# Nanobody design against a Micromonospora carrier domain-containing protein

Target sequence: MTTVDATRSEIVSRVTQWARDVFHAPAAEVDETTVLMDIEGADSIRMLHLLGRLEAHYGVVLMAEDTWVPATVGELAEDLRQAVGRRPVDG

Starting nanobody (VHH): EVQLVESGGGLVQAGGFLRLSCELRGSTFGLNNMAWFRQAPGKEREFVAGMDDEPLYTEFVKGRFTISRDNAKSTVYLQMSSLKPEDTAIYFCARITIEVTEGGFKIDFYWGRGTQVTVSS

The two are predicted to dock like this:
């Protein structure tokens, strides 16, 4: 794993890029205010794929016992930023 | 009543293979939004593979595991090959729905009971 830059802004960019990719929506207008489930192509399995990809990249756990996802890209990015701050030592 | 019935787990040596099955009983809903998760002792449950229109896999298992389905038997499969001790876990089948809530959305899981996979060196 390369050095991961975990600023909120850079996480927003990555979530945006990967949402377009995973949801097959390359032309979608996505920014941090965008509601994830409103992105064209969003569905349950694609959402799990996106979350799993983000978990692998940042070395964090997002899908726990009470799995809920905040509505927007920006809110998800903030959850990721906080989770990276608590990253397990033996990743 | 809707039930997910997993089978196919067991003890296998490293490098071996197993085929897990998950039968959806008591429903005619079809096999969309089905997924496999796993949980190792002391760890959180993690996504392994999912099936909608096409299979999706977590990075750690891509190339070694294959998800498929047989709609006539209402069954989803996870074919596991090149198994490693790190794959040791309880494997759960799930059907997923999403519920929009205030402030976000909730991913609702209808879980099976799980099947133990143990990979020995």
């Amino acid at each position: 794993m390369t050095t991961v830059d975990a600023t909120r802004s850079e996480i927003v960019s990555r979530v945006t890029q990967w949402a377009r990719d995973v949801f097959h929506a390359p032309a979608a207008e996505v920014d941090e205010t965008t509601v994830l489930m409103d992105i064209e192509g969003a569905d349950s399995i694609r959402m799990l794929h996106l979350l799993g990809r983000l978990e692998a990249h940042y070395g964090v756990v997002l899908m726990a016992e009470d799995t809920w996802v905040p509505a927007t890209v920006g809110e998800l990015a903030e959850d990721l930023r906080q989770a990276v701050g608590r990253r397990p030592v033996d990743g | 009543e809707v039930q997910l019935v997993e089978s196919g787990g067991g003890l296998v040596q490293a490098g071996g293979f197993l085929r897990l099955s998950c039968e959806l009983r008591g429903s005619t809903f079809g096999l969309n939004n089905m997924a496999w998760f796993r949980q190792a002792p002391g760890k959180e449950r993690e996504f392994v593979a999912g099936m909608d229109d096409e299979p999706l896999y977590t990075e750690f298992v891509k190339g070694r595991f294959t998800i498929s389905r047989d709609n006539a038997k209402s069954t989803v499969y996870l074919q596991m090959s090149s198994l490693k001790p790190e794959d040791t876990a309880i494997y759960f089948c799930a059907r997923i729905t999403i519920e929009v809530t205030e402030g976000g959305f909730k991913i609702d899981f209808y879980w099976g009971r799980g099947t133990q996979v143990t990979v020995s060196s």

The site on this carrier domain-containing protein combines a helix, bearing target S44, I45, M47 and L48, with a loop around target W68 and V69. The binder's CDR2 starts beside target D43 and I45, while CDR3 reaches from the helix to the loop and to target L36 and M37.

Nothing here is measured: the structures and all effects on binding are computed. Numbering is sequential along each chain rather than by an antibody scheme, and residues are the binder's unless marked as the target's.

1. I96→N/G103→L/F105→M alters CDR3, where I96 touches target L48, G103 grazes the target loop and F105 lies against target L36, M37, M47 and V69. The predicted interaction is essentially unaffected, so the starting design remains the current lead. N96 still meets target L48, L103 reaches target W68, and M105 keeps a backbone hydrogen bond to target V69. Methionine may be long enough to replace much of the ring's packing.

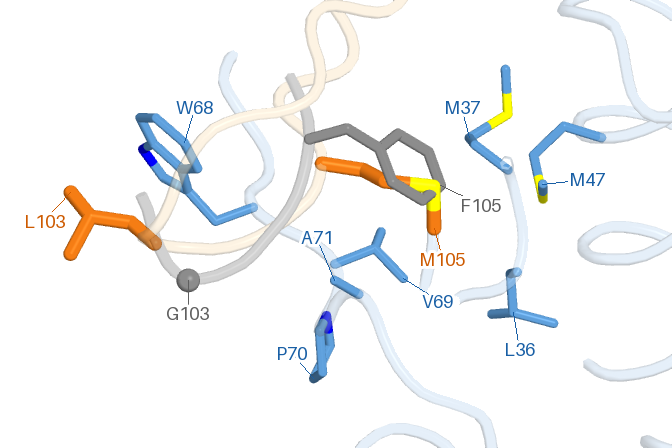
F105→M/G103→L near target M37, M47, W68 and V69, with old side chains in gray, new ones in orange and target residues in blue. These views use one predicted model apiece and draw its polar contacts as dashes; the description keeps to bonds found in a majority of the models.

2. I96→K/T97→E/G103→I replaces I96 on target L48, the lightly engaged G103, and T97, which has no steady partner. If these are introduced, binding is expected to weaken. The variant cannot be placed reliably, so contacts offer no explanation, though a charge beside target L48 could be costly.

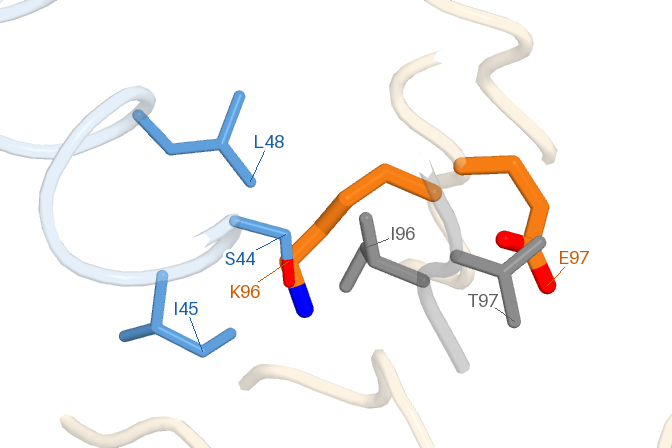
I96→K/T97→E with target S44, I45 and L48.

3. I98→M/G104→A/I107→Q changes I98, on target M37 and S44, and two residues along the target loop: G104 skims it, while I107 meets target T67 and V69. Modelled binding moves neither up nor down appreciably. The binder shifts, with M98 on target M37, A104 on target W68 and Q107 on target V69, and F105 loses its backbone bond. Gains and losses may cancel.

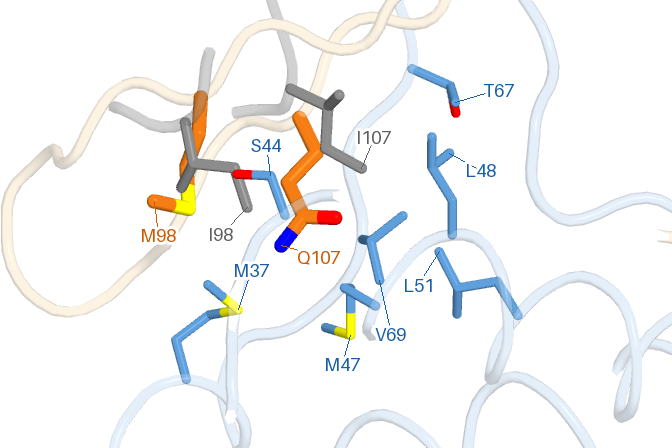
I107→Q/I98→M with target M37, S44, T67 and V69.

4. D52→S removes a CDR2 carboxylate that rests on target I45, close to the acidic target D43. The binder is predicted to hold on far more tightly, and this variant becomes the current lead. S52 keeps the packing and hydrogen-bonds to target D43, while E54 and the Y57 backbone gain bonds to target H24 and H49, respectively. Trading charge repulsion for a hydrogen bond is the likely cause.

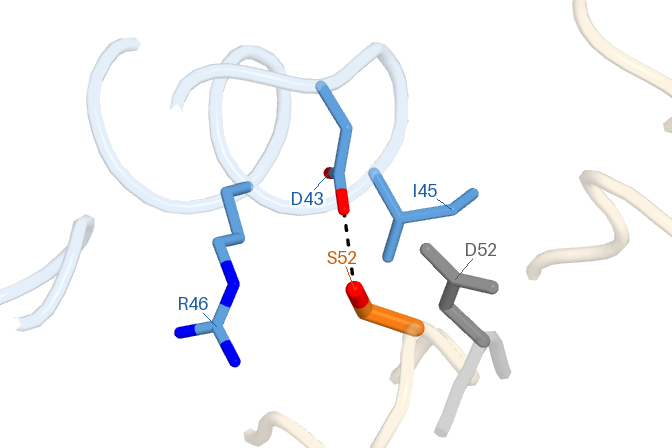
D52→S with target D43, I45 and R46.

5. I96→L reshapes the CDR3 side chain lying on target L48. The predicted consequence is weakened binding. L96 touches target S44, I45 and L48, but I107 loses its own contact with target L48. Leucine branches farther from the backbone and may crowd this spot.

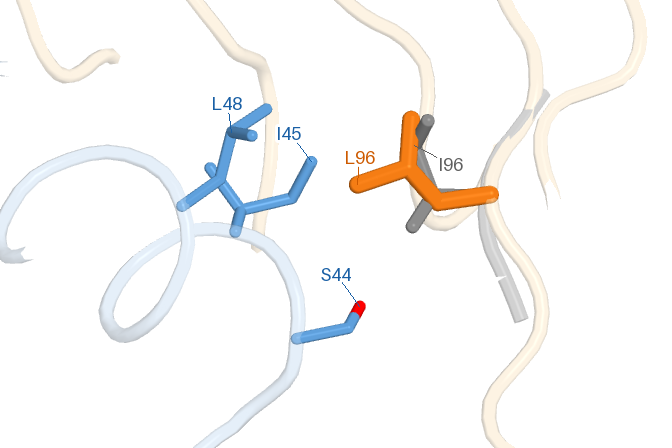
I96→L with target S44, I45 and L48.

6. G104→W puts a large ring where glycine only brushes target W68 through A71. Computed affinity stands about level with that of the current lead, and the substitution is not kept. W104 lies against target W68, V69 and P70, but the added packing brings no clear benefit here.

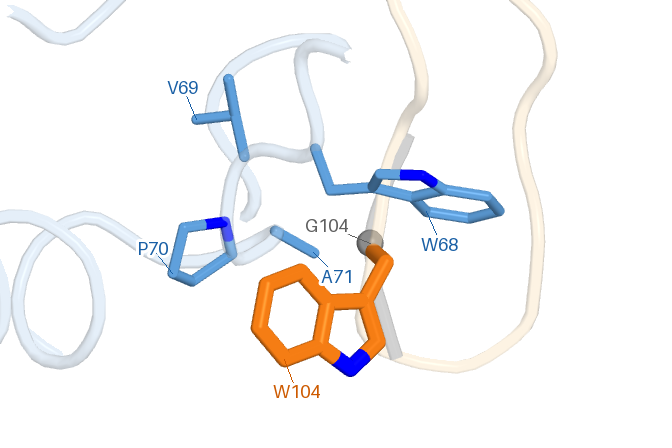
G104→W with target W68, V69, P70 and A71.

7. I98→Y replaces an aliphatic CDR3 residue touching target M37, S44 and M47. The modelled interaction suffers. Y98 retains target M37 and S44 but loses target M47, suggesting that a flat ring fits between the methionines less well than isoleucine does.

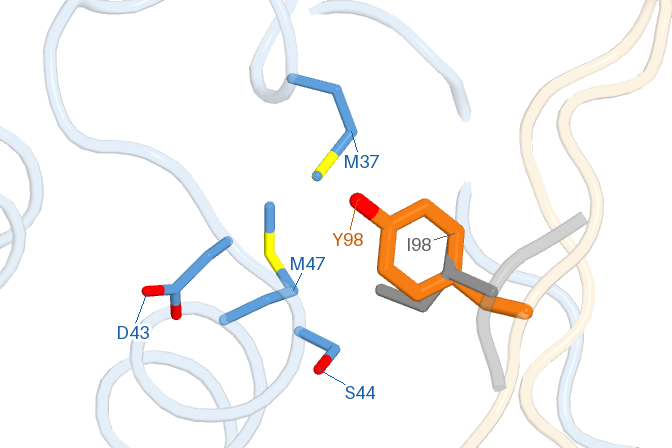
I98→Y with target M37, S44 and M47.

8. L56→K/I96→V/I107→L changes L56, on target I45 and R46, and two CDR3 residues on target L48. With these introduced, binding is predicted to improve, and the variant becomes the current lead. K56 hydrogen-bonds to target H24 and the backbone of target V22, despite the like charge of target R46 nearby. V96 makes a backbone hydrogen bond to target S44, and L107 settles among target M47, L48, L51 and M63. Any of the three could contribute.

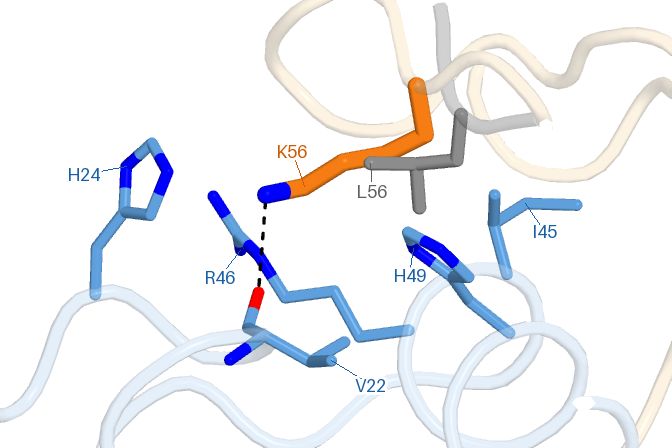
L56→K with target V22, H24, I45 and R46.

9. G50→T/K56→Q/F109→H replaces a CDR2 glycine just grazing target I45, the lysine bonded to target V22 and H24, and a CDR3 ring on target L48. Per the model, binding moves sharply downward. The binder shifts: Q56 meets target H49, H109 bonds to the backbone of target M63, and framework F37 and F47 leave target L48. Losing that hydrophobic cover probably matters, but no single substitution can be blamed.

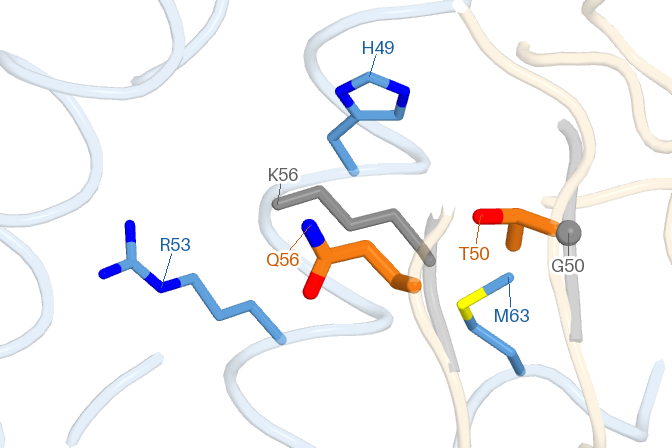
K56→Q/G50→T with target H49, R53 and M63, the old binder overlaid on the new pose.

10. T101→R lengthens and charges a CDR3 residue resting on target W68. The binder is expected to hold on more loosely than the current lead does. R101 still meets target W68, but E99 loses that contact, and other CDR3 contacts come and go. These changes point to no clear cause.

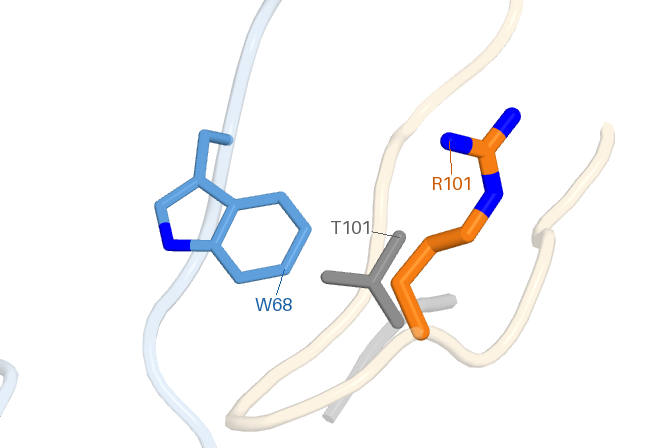
T101→R with target W68.

11. F105→V shrinks the side chain lodged among target L36, M37, M47, L51 and V69. The computed consequence is greatly weakened binding. V105 keeps the backbone bond and packing with target V69 but reaches none of the others. Valine appears too short for this hydrophobic pocket, and backbone pairing does not seem to compensate.

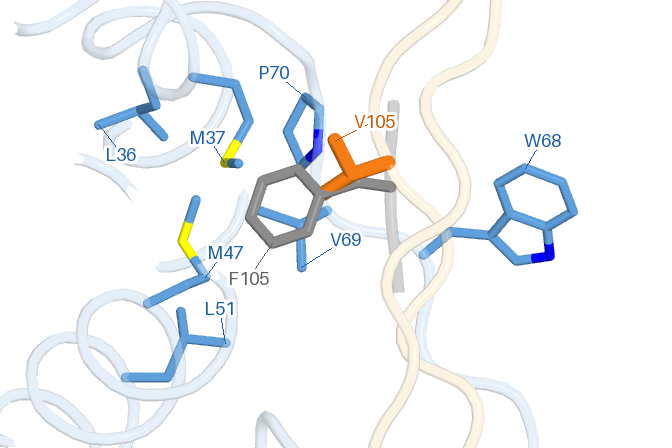
F105→V with target L36, M37, M47, L51 and V69.

12. S52→Y/I98→L alters S52, on target I45, and I98, on target M37 and S44. Predicted affinity stands below that of the current lead. Both new residues keep those partners and also press on target D43, while V96 loses its packing on target S44. Bulk beside a carboxylate may hinder its hydration, though the two substitutions cannot be separated.

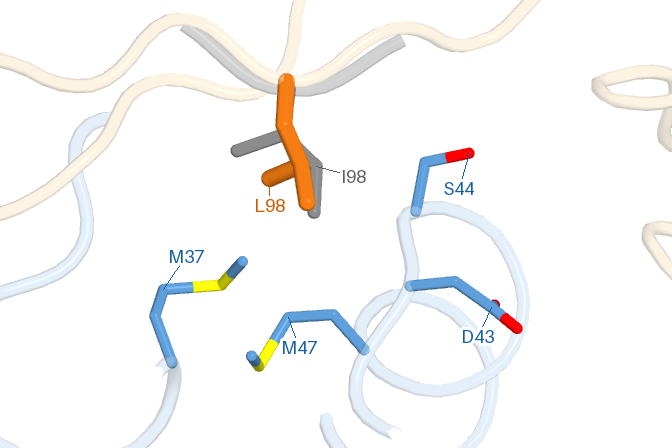
I98→L with target M37, D43, S44 and M47.

13. A35→S/F105→L changes a CDR1 alanine at the edge of target I45 and L48, together with the ring in the pocket by target M37 and M47. The predicted interaction suffers badly. S35 remains marginal, while L105 keeps only target M37 and the backbone bond to target V69. An underfilled pocket would agree with variant 11, although serine may share responsibility.

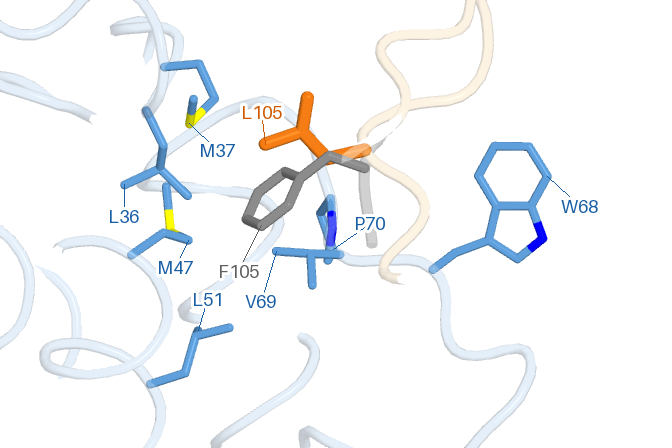
F105→L with target L36, M37, M47, L51 and V69.

14. T58→M lengthens a CDR2 residue that has no consistent contact with the target. If it is introduced, binding is expected to improve, and the variant becomes the current lead. M58 lies on target G52, and the G103 backbone bonds to that of target A71. Glycine leaves an open patch on a helix, which a flexible nonpolar side chain plausibly covers well.

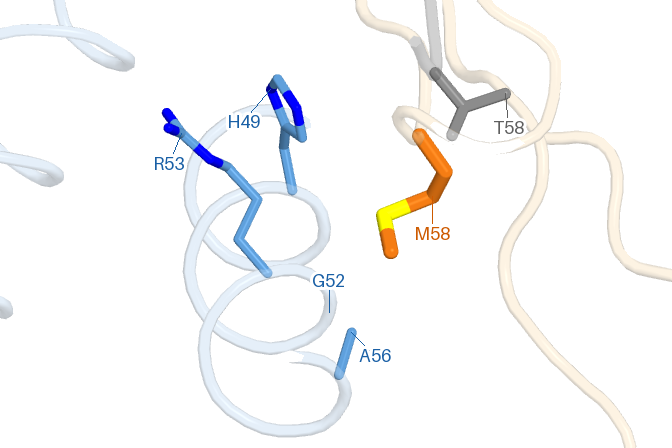
T58→M with target H49, G52, R53 and A56.

15. A35→P/G50→R/F105→Y replaces two small residues that skim target I45 and adds a hydroxyl to the ring beside target M37 and M47. Modelled binding moves steeply downward, and no dependable pose emerges. Proline could distort its strand, arginine could crowd the interface, or the hydroxyl could be buried without a partner, but these remain guesses.

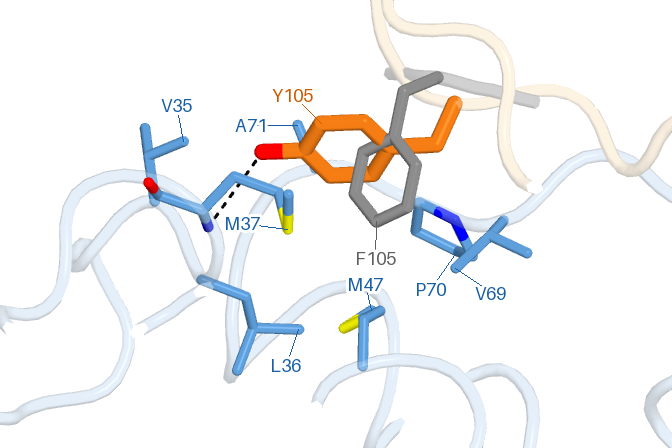
F105→Y with target L36, M37, M47 and V69.

16. N33→D charges a CDR1 residue in slight contact with target S44 and I45. The binder is predicted to hold on about as tightly as the current lead, which is retained. D33 hydrogen-bonds to target S44 but sits near target D43, so repulsion may offset the new bond.

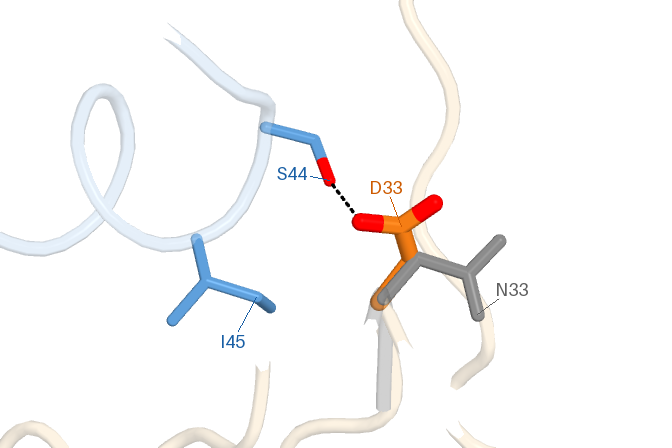
N33→D with target S44 and I45.

17. A35→F enlarges the alanine bordering target I45 and L48. The modelled consequence is much weaker binding. F35 reaches target L48, but the binder shifts, F37 and F47 lose that same residue, and F47 also leaves target H49. The ring probably wedges the framework away from the helix.

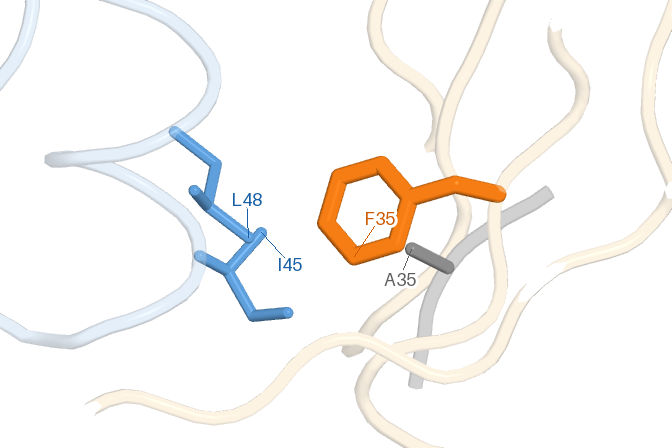
A35→F with target I45 and L48.

18. T101→R returns, now in the lead carrying M58, where T101 hydrogen-bonds to target W68. Computed affinity stands roughly level with that of the current lead, which stays. R101 packs against target W68, perhaps an even exchange for the bond. The contrast with variant 10 suggests that its effect depends on the surrounding sequence.

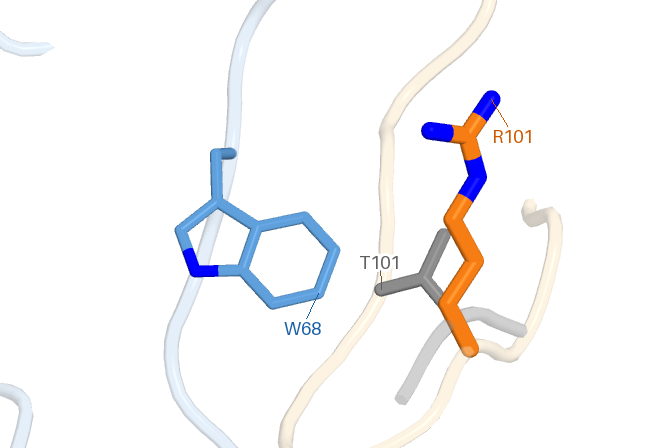
T101→R beside target W68.

19. T101→R/G104→W replaces both the threonine bonded to target W68 and the glycine skimming that loop. The predicted interaction benefits, and the variant becomes the current lead. R101 and E99 lie against target W68, W104 covers target W68, V69 and P70, and F105 regains target L51. The two substitutions may cooperate around target W68, but G104→W is tested alone only in an earlier lead, so this is uncertain.

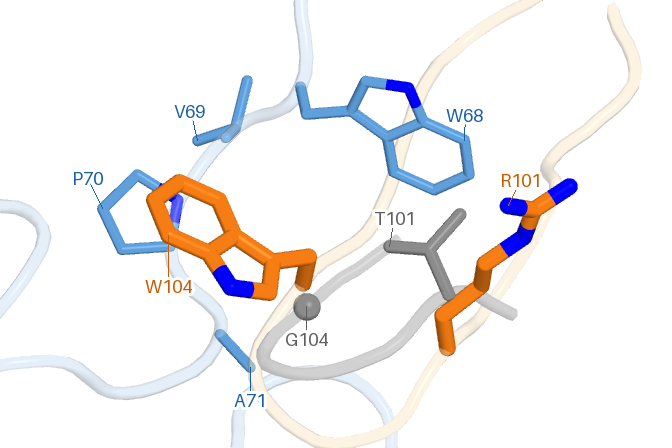
G104→W/T101→R with target W68, V69, P70 and A71.

Variant 19 is the best design overall, carrying D52→S/L56→K/T58→M/I96→V/T101→R/G104→W/I107→L. Its interface is modelled with confidence, and it is predicted to bind far better than the starting nanobody.

Final sequence: EVQLVESGGGLVQAGGFLRLSCELRGSTFGLNNMAWFRQAPGKEREFVAGMSDEPKYMEFVKGRFTISRDNAKSTVYLQMSSLKPEDTAIYFCARVTIEVREGWFKLDFYWGRGTQVTVSS

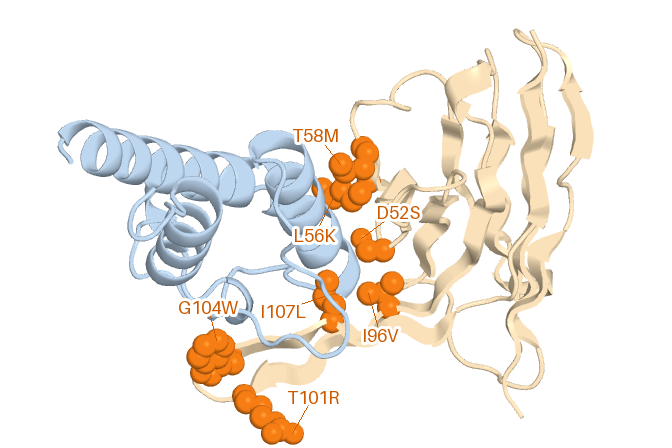
The final complex, with the target in pale blue, the binder in pale orange and side chains that differ from the start as orange spheres.

The predictions favor a hydrophobic core built on F105, which fills the pocket by target M47, L51 and V69 and pairs with the loop backbone. Methionine is tolerated there in one combined variant, whereas variants with valine or leucine fare much worse. Aliphatic V96, I98 and L107 line the helix, and F37, F47 and F109 cover target L48. At the edges, the model prefers a long nonpolar residue at 58 over target G52, and R101 together with W104 around target W68.

In CDR2, the favored residue at 52 is small, neutral and polar. Nearby, D53 and E54 form salt bridges with target R46, and K56, adopted alongside two other substitutions, bonds to the backbone of target V22. The predictions argue against an acid at 52, leucine at 96, tyrosine at 98 and bulk at 35. Keeping G50 also looks prudent, although its replacements appear only in combination with other changes.